Engineer: The target is the Mei2-like C-terminal RNA recognition motif domain-containing protein from Perkinsus olseni.

Target sequence: MSPIALQTPVAAEIGPTPRGGVTTWMMRNVPSRYTQGELMQEISLAGFEGRFDFFYLPLDRVSMANAGNCFINFTTAEDASEFFDFFAGRVLGRFGSRKVVEVVPAAIQGLPI

Starting antibody Fv, numbered sequentially along each chain: VH: QVQLKESGPDLVQPSQTLSLTCTVSGFSVTGYNVHWVRQPPGKGLEWVGTLLSGGSTVYNSALKSRLSISRDTSKNQVFLKLSSLETEDTAMYYCTRLDDDLRQYLALAYWGQGTSVTVSS VL: DIQMTQTTSSLSASLGDRVTFSCRASQDVLNLLNWYQQKPDGTVKLLIFYADDLHSGVPSRFSGSGSGTDYSLTIANLEQEDFATYFCQQSFSSRFTFGSGTKLEIK

In silico complex, binder last:
């Protein structure tokens, strides 16, 4: 059992997602018009400034728009959990977007060097 | 049917600790964020803090040093404790919750009726 | 924290009038802006979410508009039940903030 609002019911297993040690998220369904700077600023201004140390929103080489996924690493698992609780299942707002973003654990955890 | 109801003392003294309870029905406190909002007499609404469904808290920075929000999941209750009370803490206190269908917009669709608290010597 | 400003503390209007309430945010809140009605008995009700979407059961005479830092609530064809206090609230940040409210009084 866990809070339904904090889980990603479509993308996750029915059981709880292992989030105790997660510091790196992939945010999916990012509206294509976002630039890396715009998305990073939105996340920072929403209360997460100074709490993440890696951010990457790759471009789709064909369209030259973002590829729809971003990667973000938090300095603590506690900050990562708070980010999930606030952003998973939310709209991002810019451009009047109604896209609901997903937040899932990234395949590679931590900040690689 | 989603309902929230606030309860607690209506008169407390300065320097004491306010203890309020939000009793909810129609949903589990582990399934939704529950927010506390207050309104001093003749003034606007002020967000006090949030108990996230996962158990973490976010507090209004002006109150953070005196504030504790917790829950009892077996009783389906959320608690607000505000220590070192001042007369300025006199207010109507509400607990409130998002609507499922409006979760993506963080809109507060369900409100309790509020409980009046007076801080006076 | 994001400051929400409602500069008008009260408005007077008559039944059937159209009124507009203003709300300004200290930064862009990207349409994550909600409007609430507070009746004289203290009852609070969500009216508008995401700047301009009507909550279920709210009469169509209510409408929201705006973007960026400037938002408005309009009530057309005022009815007796509409005389109340109206608050805007930003939900862009996890630290929700409200405007100070505008009271609508009968003229």
């Amino acid at each position: 059992m866990s809070p339904i609002a904090l889980q990603t019911p479509v993308a996750a297993e029915i059981g709880p997602t292992p989030r105790g040690g997660v510091t790196t998220w992939m945010m999916r369904n990012v509206p294509s018009r976002y630039t890396q700077g715009e998305l990073m600023q939105e996340i920072s201004l929403a209360g997460f400034e100074g709490r993440f140390d890696f951010f990457y929103l790759p471009l789709d080489r064909v369209s030259m728009a973002n590829a729809g996924n971003c990667f973000i690493n938090f300095t603590t698992a506690e900050d990562a959990s708070e980010f999930f609780d606030f952003f998973a299942g939310r709209v991002l707002g810019r451009f009047g977007s109604r896209k609901v973003v997903e937040v899932v654990p990234a395949a590679i955890q931590g900040l690689p060097i | 049917q989603v309902q929230l109801k606030e309860s607690g003392p209506d008169l407390v003294q300065p320097s004491q600790t306010l203890s309020l309870t939000c009793t909810v029905s129609g949903f589990s406190v582990t399934g939704y964020n529950v927010h506390w909002v207050r309104q001093p007499p003749g003034k606007g609404l002020e967000w006090v803090g949030t108990l996230l469904s996962g158990g973490s808290t976010v507090y209004n920075s002006a109150l953070k040093s005196r504030l504790s929000i917790s829950r009892d999941t077996s009783k389906n209750q959320v608690f607000l404790k505000l220590s070192s009370l001042e007369t300025e803490d006199t207010a109507m206190y509400y607990c409130t919750r998002l609507d499922d269908d409006l979760r993506q917009y963080l809109a507060l669709a369900y409100w309790g009726q509020g409980t009046s608290v007076t801080v006076s010597s | 924290d994001i400051q929400m400003t409602q500069t008008t503390s009260s408005l007077s209007a008559s039944l059937g009038d159209r009124v507009t309430f203003s709300c300004r945010a200290s930064q862009d809140v990207l349409n994550l802006l909600n409007w609430y009605q507070q009746k004289p008995d203290g009852t609070v009700k969500l009216l508008i979410f995401y700047a301009d979407d009507l909550h279920s059961g709210v009469p169509s005479r209510f409408s929201g508009s705006g973007s960026g830092t400037d938002y408005s609530l309009t009530i057309a064809n005022l009815e007796q039940e509409d005389f109340a206090t109206y608050f805007c609230q930003q939900s862009f940040s996890s630290r929700f903030t409200f405007g100070s409210g505008t009271k609508l009084e009968i003229k």

Analyst: All structures and binding changes here are computed predictions, not measurements.

Engineer: In the first trial, which direction does binding move with light-chain p.Leu32Trp and p.Ser94Leu?

Analyst: Sharply downward, the prediction says. Leu32 in CDR-L1 grazes target Arg90 and Val91, while Ser94 in CDR-L3 rests against target Phe86. With both enlarged, no reliable binding arrangement emerges. Crowding is plausible, but neither substitution can be blamed alone. The start remains the running best.

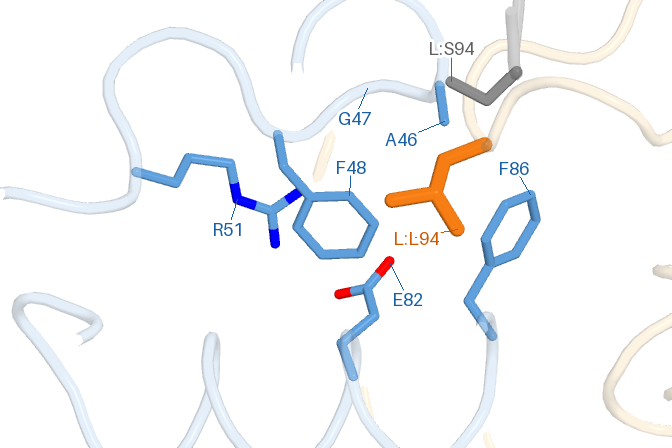
Light-chain p.Ser94Leu near target Ala46 and Phe86, with the old side chain gray, the new one orange and target residues blue. In every panel, a dashed line is a polar contact in that particular model; a bond that most other predictions lack is treated as absent in the text.

Engineer: Does heavy-chain p.Thr30Leu favour binding or disfavour it?

Analyst: It is predicted to disfavour it. Neither side chain at this CDR-H1 position keeps contact with the target. Light-chain Tyr50 loses its packing against target Val91, but the contacts don't explain why.

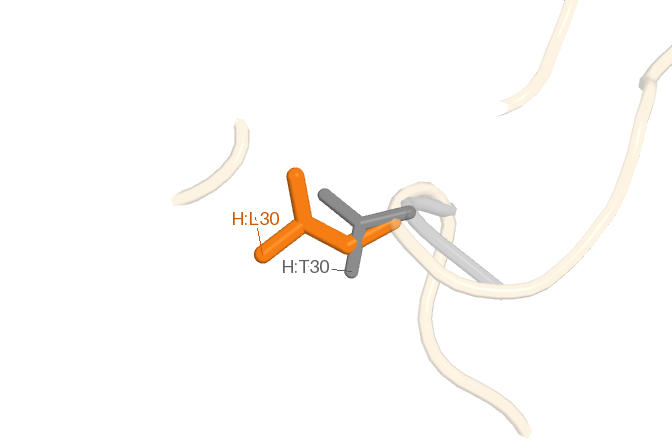
Heavy-chain p.Thr30Leu, with no target residue close enough to draw.

Engineer: Tell me whether light-chain p.Asp53Thr with p.Ser94His affects binding.

Analyst: It seems to: predicted binding weakens greatly. Threonine cannot keep the salt bridge from Asp53 in CDR-L2 to target Arg98, and histidine adds bulk beside target Phe86. Either could be why the antibody has no convincing placement.

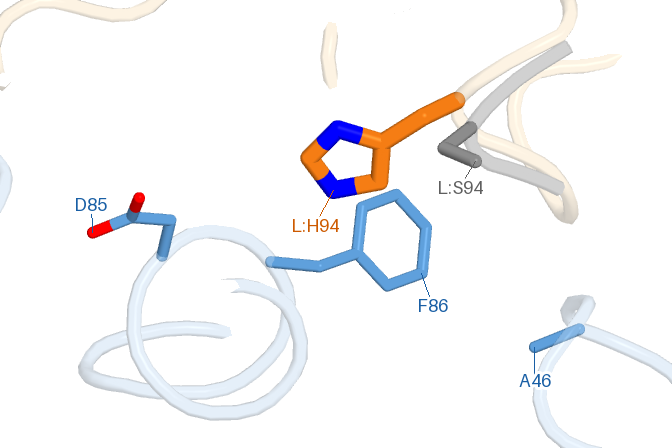
Light-chain p.Ser94His, overlaid on the earlier pose, near target Ala46, Asp85 and Phe86.

Engineer: Does heavy-chain p.Leu52Asp make the antibody stick better?

Analyst: No, it makes modelled binding far worse. Leu52 in CDR-H2 lies against target Asp85, and the variant has no dependable pose. Two neighbouring negative charges probably repel.

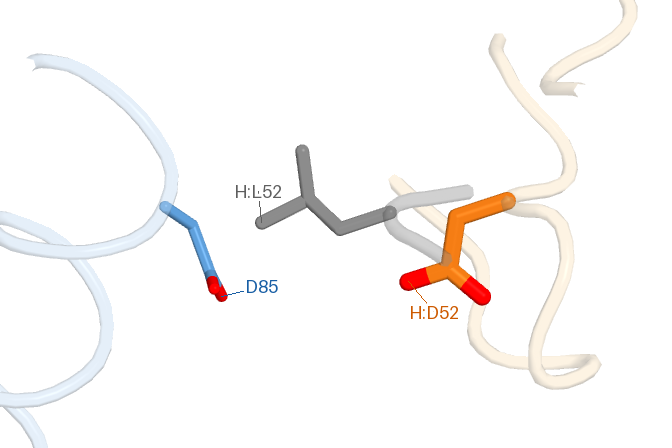
Heavy-chain p.Leu52Asp beside target Asp85.

Engineer: Which way does binding move with light-chain p.Leu32Phe?

Analyst: Upward in the prediction, making this the running best. Where leucine only brushes the target, phenylalanine lies along its Arg90, Val91, Leu92 and Gly93. A flat ring seems to cover this loop well, though the earlier tryptophan may be too large. Heavy-chain Tyr105 also gains packing against target Arg98, while light-chain Tyr50 loses a hydrogen bond to the target's Ser97 backbone.

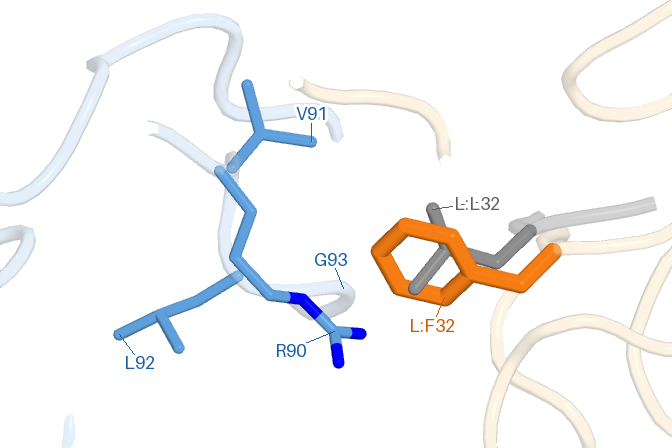
Light-chain p.Leu32Phe with target Arg90, Val91, Leu92 and Gly93.

Engineer: Do heavy-chain p.Tyr105Ser and light-chain p.Phe92Leu favour binding or disfavour it?

Analyst: They strongly disfavour it, as modelled. Tyr105 in CDR-H3 presses against target Val91 and Arg98 and hydrogen-bonds to the latter; serine holds neither. In CDR-L3, leucine keeps target Leu45 and adds a backbone hydrogen bond to target Arg90, but gives up the target's Glu42 and Ala46. Heavy-chain Gln104 also loses its backbone bond to target Val91. Removing the tyrosine may be the greater cost, but this trial doesn't isolate it.

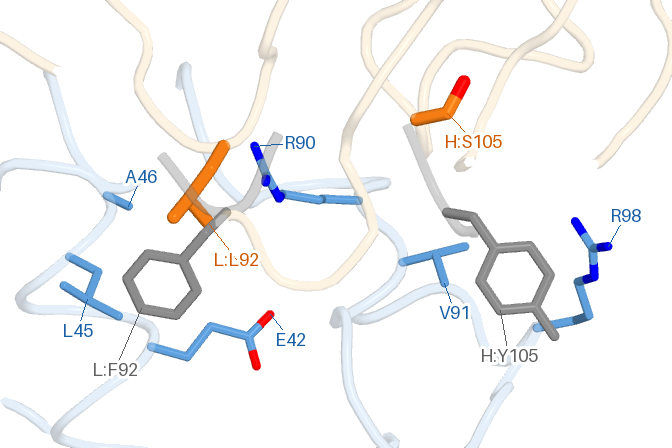
Light-chain p.Phe92Leu and heavy-chain p.Tyr105Ser with target Leu45, Arg90, Val91 and Arg98.

Engineer: Tell me whether light-chain p.Phe92Val affects binding.

Analyst: It seems to: predicted binding improves, and valine joins the running best. Of the ring's target partners, Glu42, Leu45 and Ala46, it keeps only Leu45. However, light-chain Ile2 and Gln27 now meet that leucine too, and heavy-chain Asn33 hydrogen-bonds to target Asp85. A compact hydrophobic residue may let its neighbours settle around the target helix.

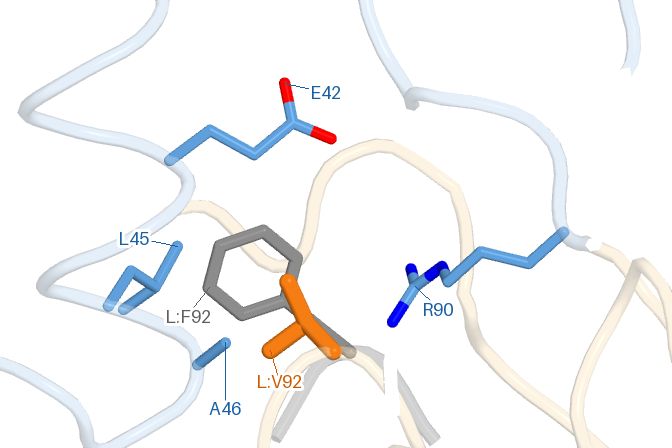
Light-chain p.Phe92Val with target Glu42, Leu45 and Ala46.

Engineer: In your view, do heavy-chain p.Gln104Lys and p.Leu106Gly make it stick better?

Analyst: Yes, computed binding improves, and both CDR-H3 substitutions carry forward. Lysine keeps glutamine's contact with target Arg90 and its backbone bond to target Val91, and adds packing against that valine. Glycine gives up leucine's contact with target Phe86 and scarcely reaches target Arg90, which gains a hydrogen bond from the light-chain Ser91 backbone. Lysine's long hydrocarbon stem or the room left by glycine could be responsible.

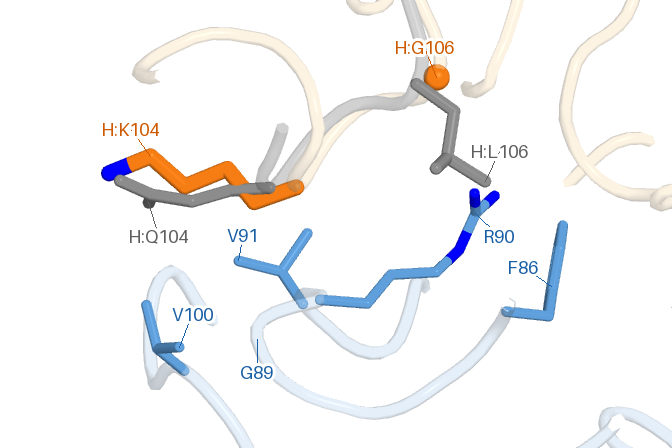
Heavy-chain p.Gln104Lys and p.Leu106Gly with target Phe86, Arg90 and Val91.

Engineer: Which direction does binding take with heavy-chain p.Tyr105Arg and light-chain p.Asp53Gly?

Analyst: Downward, by the prediction. Arginine keeps target Val91 and bonds to the target backbone at Leu92 and Ser97, but target Arg98 loses both the tyrosine and its salt bridge. The antibody shifts, breaking hydrogen bonds to target Asp85 and Ala88. Adding positive charge while removing negative charge probably suits the area around target Arg98 poorly.

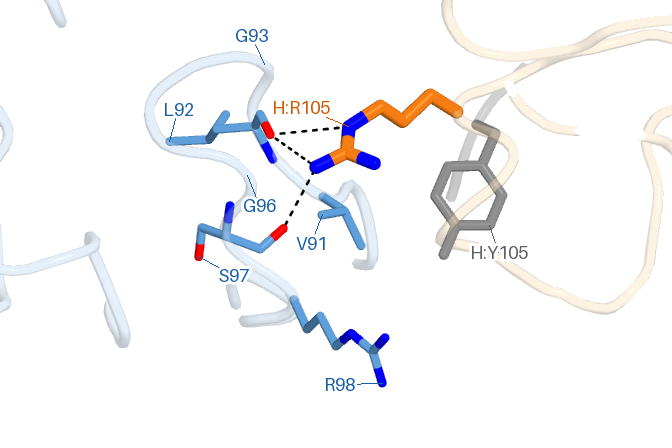
Heavy-chain p.Tyr105Arg with target Val91, Leu92, Ser97 and Arg98.

Engineer: Is light-chain p.Ser93Ile favourable or unfavourable?

Analyst: Very unfavourable for predicted binding. Ser93 in CDR-L3 nestles against target Ala46 and hydrogen-bonds to its backbone. Isoleucine is bulkier and has no hydroxyl, which may explain why no credible complex results.

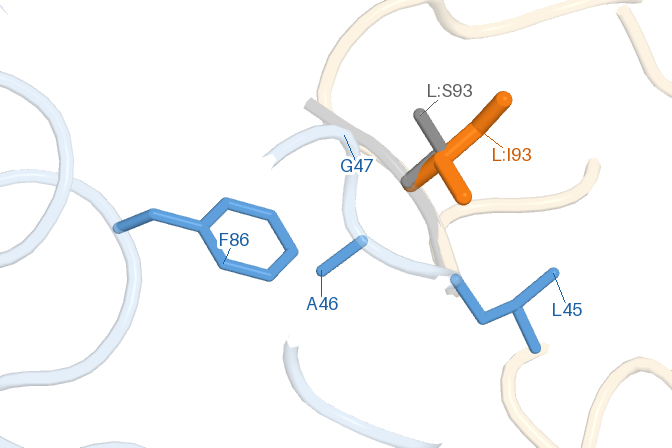
Light-chain p.Ser93Ile near target Leu45, Ala46 and Gly47.

Engineer: Tell me whether heavy-chain p.Ser56Thr with light-chain p.Ser94Val affects binding.

Analyst: It doesn't appear to in the prediction, so the running best stands. Heavy-chain position 56 has no lasting contact either way. Valine loses serine's side-chain hydrogen bond to target Ala46 but keeps the backbone one, and touches target Phe48 as well as Phe86. The extra packing may offset the lost bond.

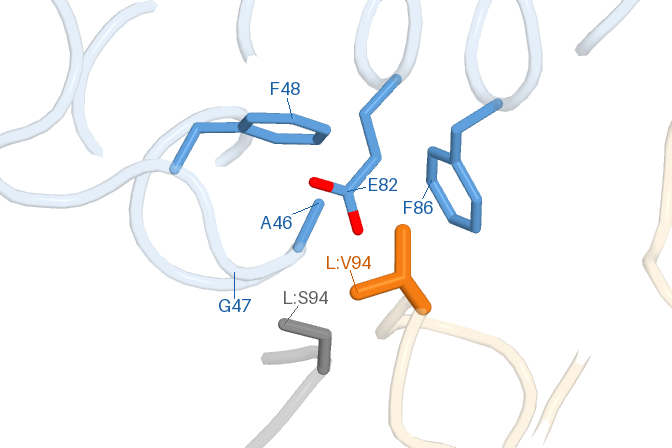
Light-chain p.Ser94Val with target Ala46, Phe48 and Phe86.

Engineer: Does heavy-chain p.Arg103Lys give a better grip on the target?

Analyst: No, expected binding stays roughly level, so arginine remains. From CDR-H3, it hydrogen-bonds to the target backbone at Asp85 and Ala88. Lysine keeps the Ala88 bond, which suggests another long, positive donor can serve.

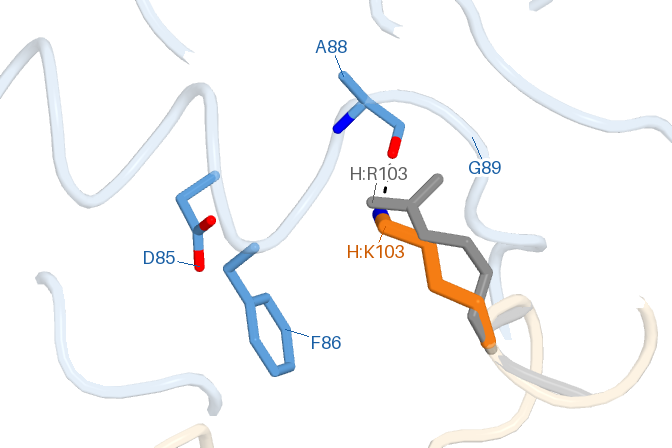
Heavy-chain p.Arg103Lys, overlaid in the new pose, with target Asp85 and Ala88.

Engineer: Where does binding go with light-chain p.Phe32Ser?

Analyst: Downward, as computed. The ring's coverage of target Arg90 through Gly93 shrinks to a glancing touch on Arg90, and heavy-chain Asn33 loses its bond to target Asp85. That supports the value of phenylalanine here.

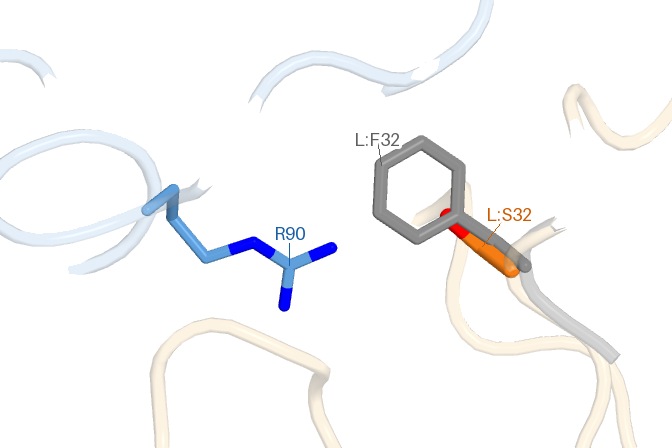
Light-chain p.Phe32Ser, overlaid in the new pose, with target Arg90.

Engineer: Does light-chain p.Leu30Tyr favour binding or disfavour it?

Analyst: It is predicted to disfavour it heavily. Leu30 in CDR-L1 spans the target's helix, at Glu42 and Leu45, and its loop, at Gly93 and Arg94. Tyrosine gains a hydrogen bond to that arginine but loses the glutamate, and heavy-chain Tyr105 stops packing against target Arg98. The ring may fit poorly, though these changes hardly explain so large a drop.

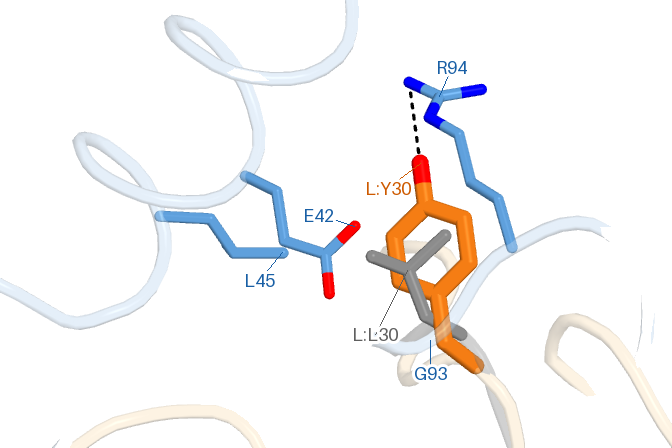
Light-chain p.Leu30Tyr with target Glu42, Leu45, Gly93 and Arg94.

Engineer: Tell me whether heavy-chain p.Arg103Tyr and light-chain p.Gln27Asp make a difference.

Analyst: They seem to: modelled binding weakens. Tyrosine leans on target Gly89 instead of bonding to the target backbone at Asp85 and Ala88. Aspartate in CDR-L1 still meets target Leu45, but puts a charge beside a hydrophobic side chain. Either change could hurt.

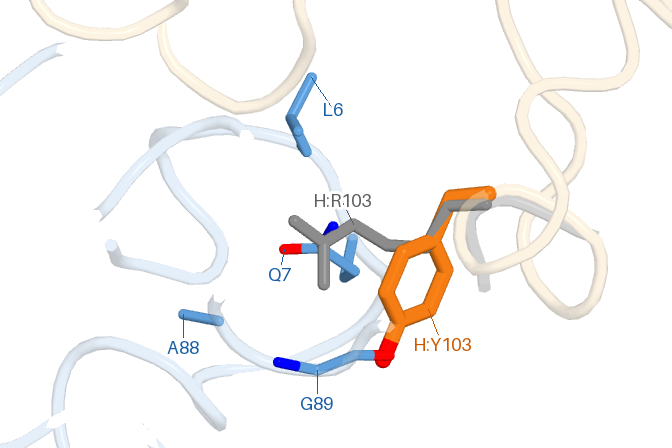
Heavy-chain p.Arg103Tyr, overlaid in the new pose, with target Ala88 and Gly89.

Engineer: Would you say heavy-chain p.Leu52Phe makes it stick better?

Analyst: No, predicted binding stays about where it is, and leucine is kept. Leucine now only skims target Glu82 and Asp85, whereas phenylalanine sits against target Asp85 and Phe86. That aspartate gains hydrogen bonds from heavy-chain Ser56 but loses heavy-chain Asn33, apparently an even trade.

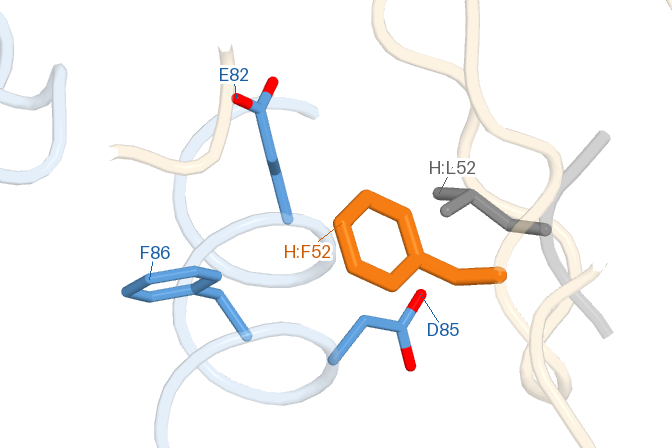
Heavy-chain p.Leu52Phe with target Glu82, Asp85 and Phe86.

Engineer: Which direction does binding move with light-chain p.Leu30Lys?

Analyst: Steeply downward, the prediction says. Leucine's packing between the target's helix and loop gives way to an uncertain placement. Although target Glu42 offers an opposite charge, target Arg94 is also close. Together with the tyrosine result, this suggests a site suited to a medium-sized aliphatic residue.

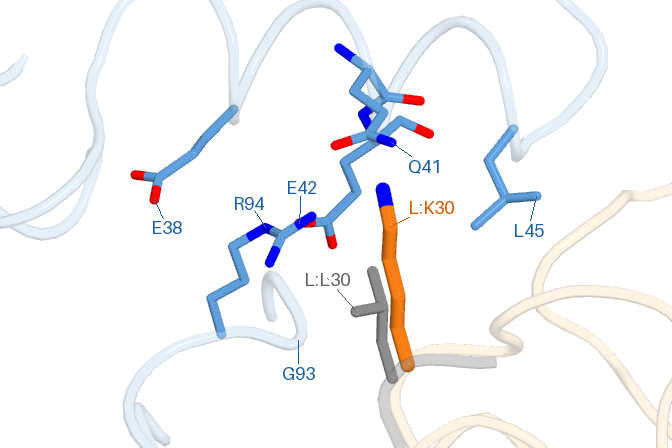
Light-chain p.Leu30Lys, overlaid on the earlier pose, near target Glu42, Leu45 and Arg94.

Engineer: Which design is best overall?

Analyst: The one carrying light-chain p.Leu32Phe and p.Phe92Val with heavy-chain p.Gln104Lys and p.Leu106Gly. It is predicted to bind far better than the start, with a confidently modelled interface.

Its sequence is: VH: QVQLKESGPDLVQPSQTLSLTCTVSGFSVTGYNVHWVRQPPGKGLEWVGTLLSGGSTVYNSALKSRLSISRDTSKNQVFLKLSSLETEDTAMYYCTRLDDDLRKYGALAYWGQGTSVTVSS VL: DIQMTQTTSSLSASLGDRVTFSCRASQDVLNFLNWYQQKPDGTVKLLIFYADDLHSGVPSRFSGSGSGTDYSLTIANLEQEDFATYFCQQSVSSRFTFGSGTKLEIK

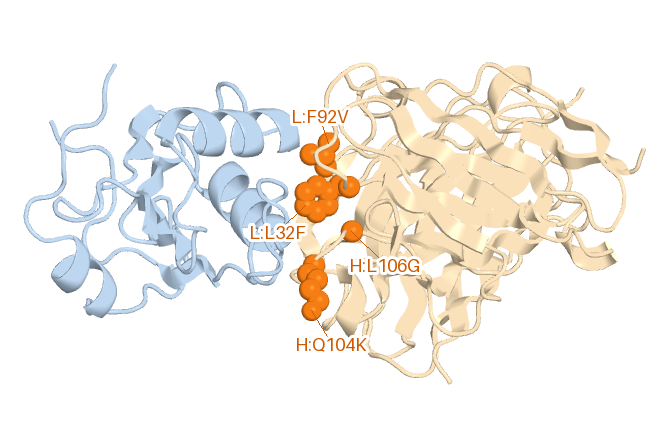
The whole final complex, with the target pale blue, the binder pale orange and side chains that differ from the start as orange spheres.

Engineer: What does this target want from a binder?

Analyst: The predictions favour covering its loop from Arg90 to Arg98. Light-chain Phe32 supplies a flat ring, heavy-chain Lys104 pairs backbones with target Val91, and heavy-chain Tyr105 and light-chain Tyr50 and Asp53 surround target Arg98 with aromatic and acidic groups. Heavy-chain Lys104 and Gly106 are supported only as a pair, and heavy-chain position 103 appears to suit a long, positive hydrogen-bond donor.

At the target's Leu45 and Ala46, the predictions favour modest light-chain side chains: leucine at 30, valine at 92, serine at 93, and serine or valine at 94. They argue against tyrosine or lysine at light-chain 30, serine at light-chain 32, hydrophobic bulk at light-chain 93, an acid facing target Asp85 and, on the evidence of paired substitutions only, stripping target Arg98 of its partners.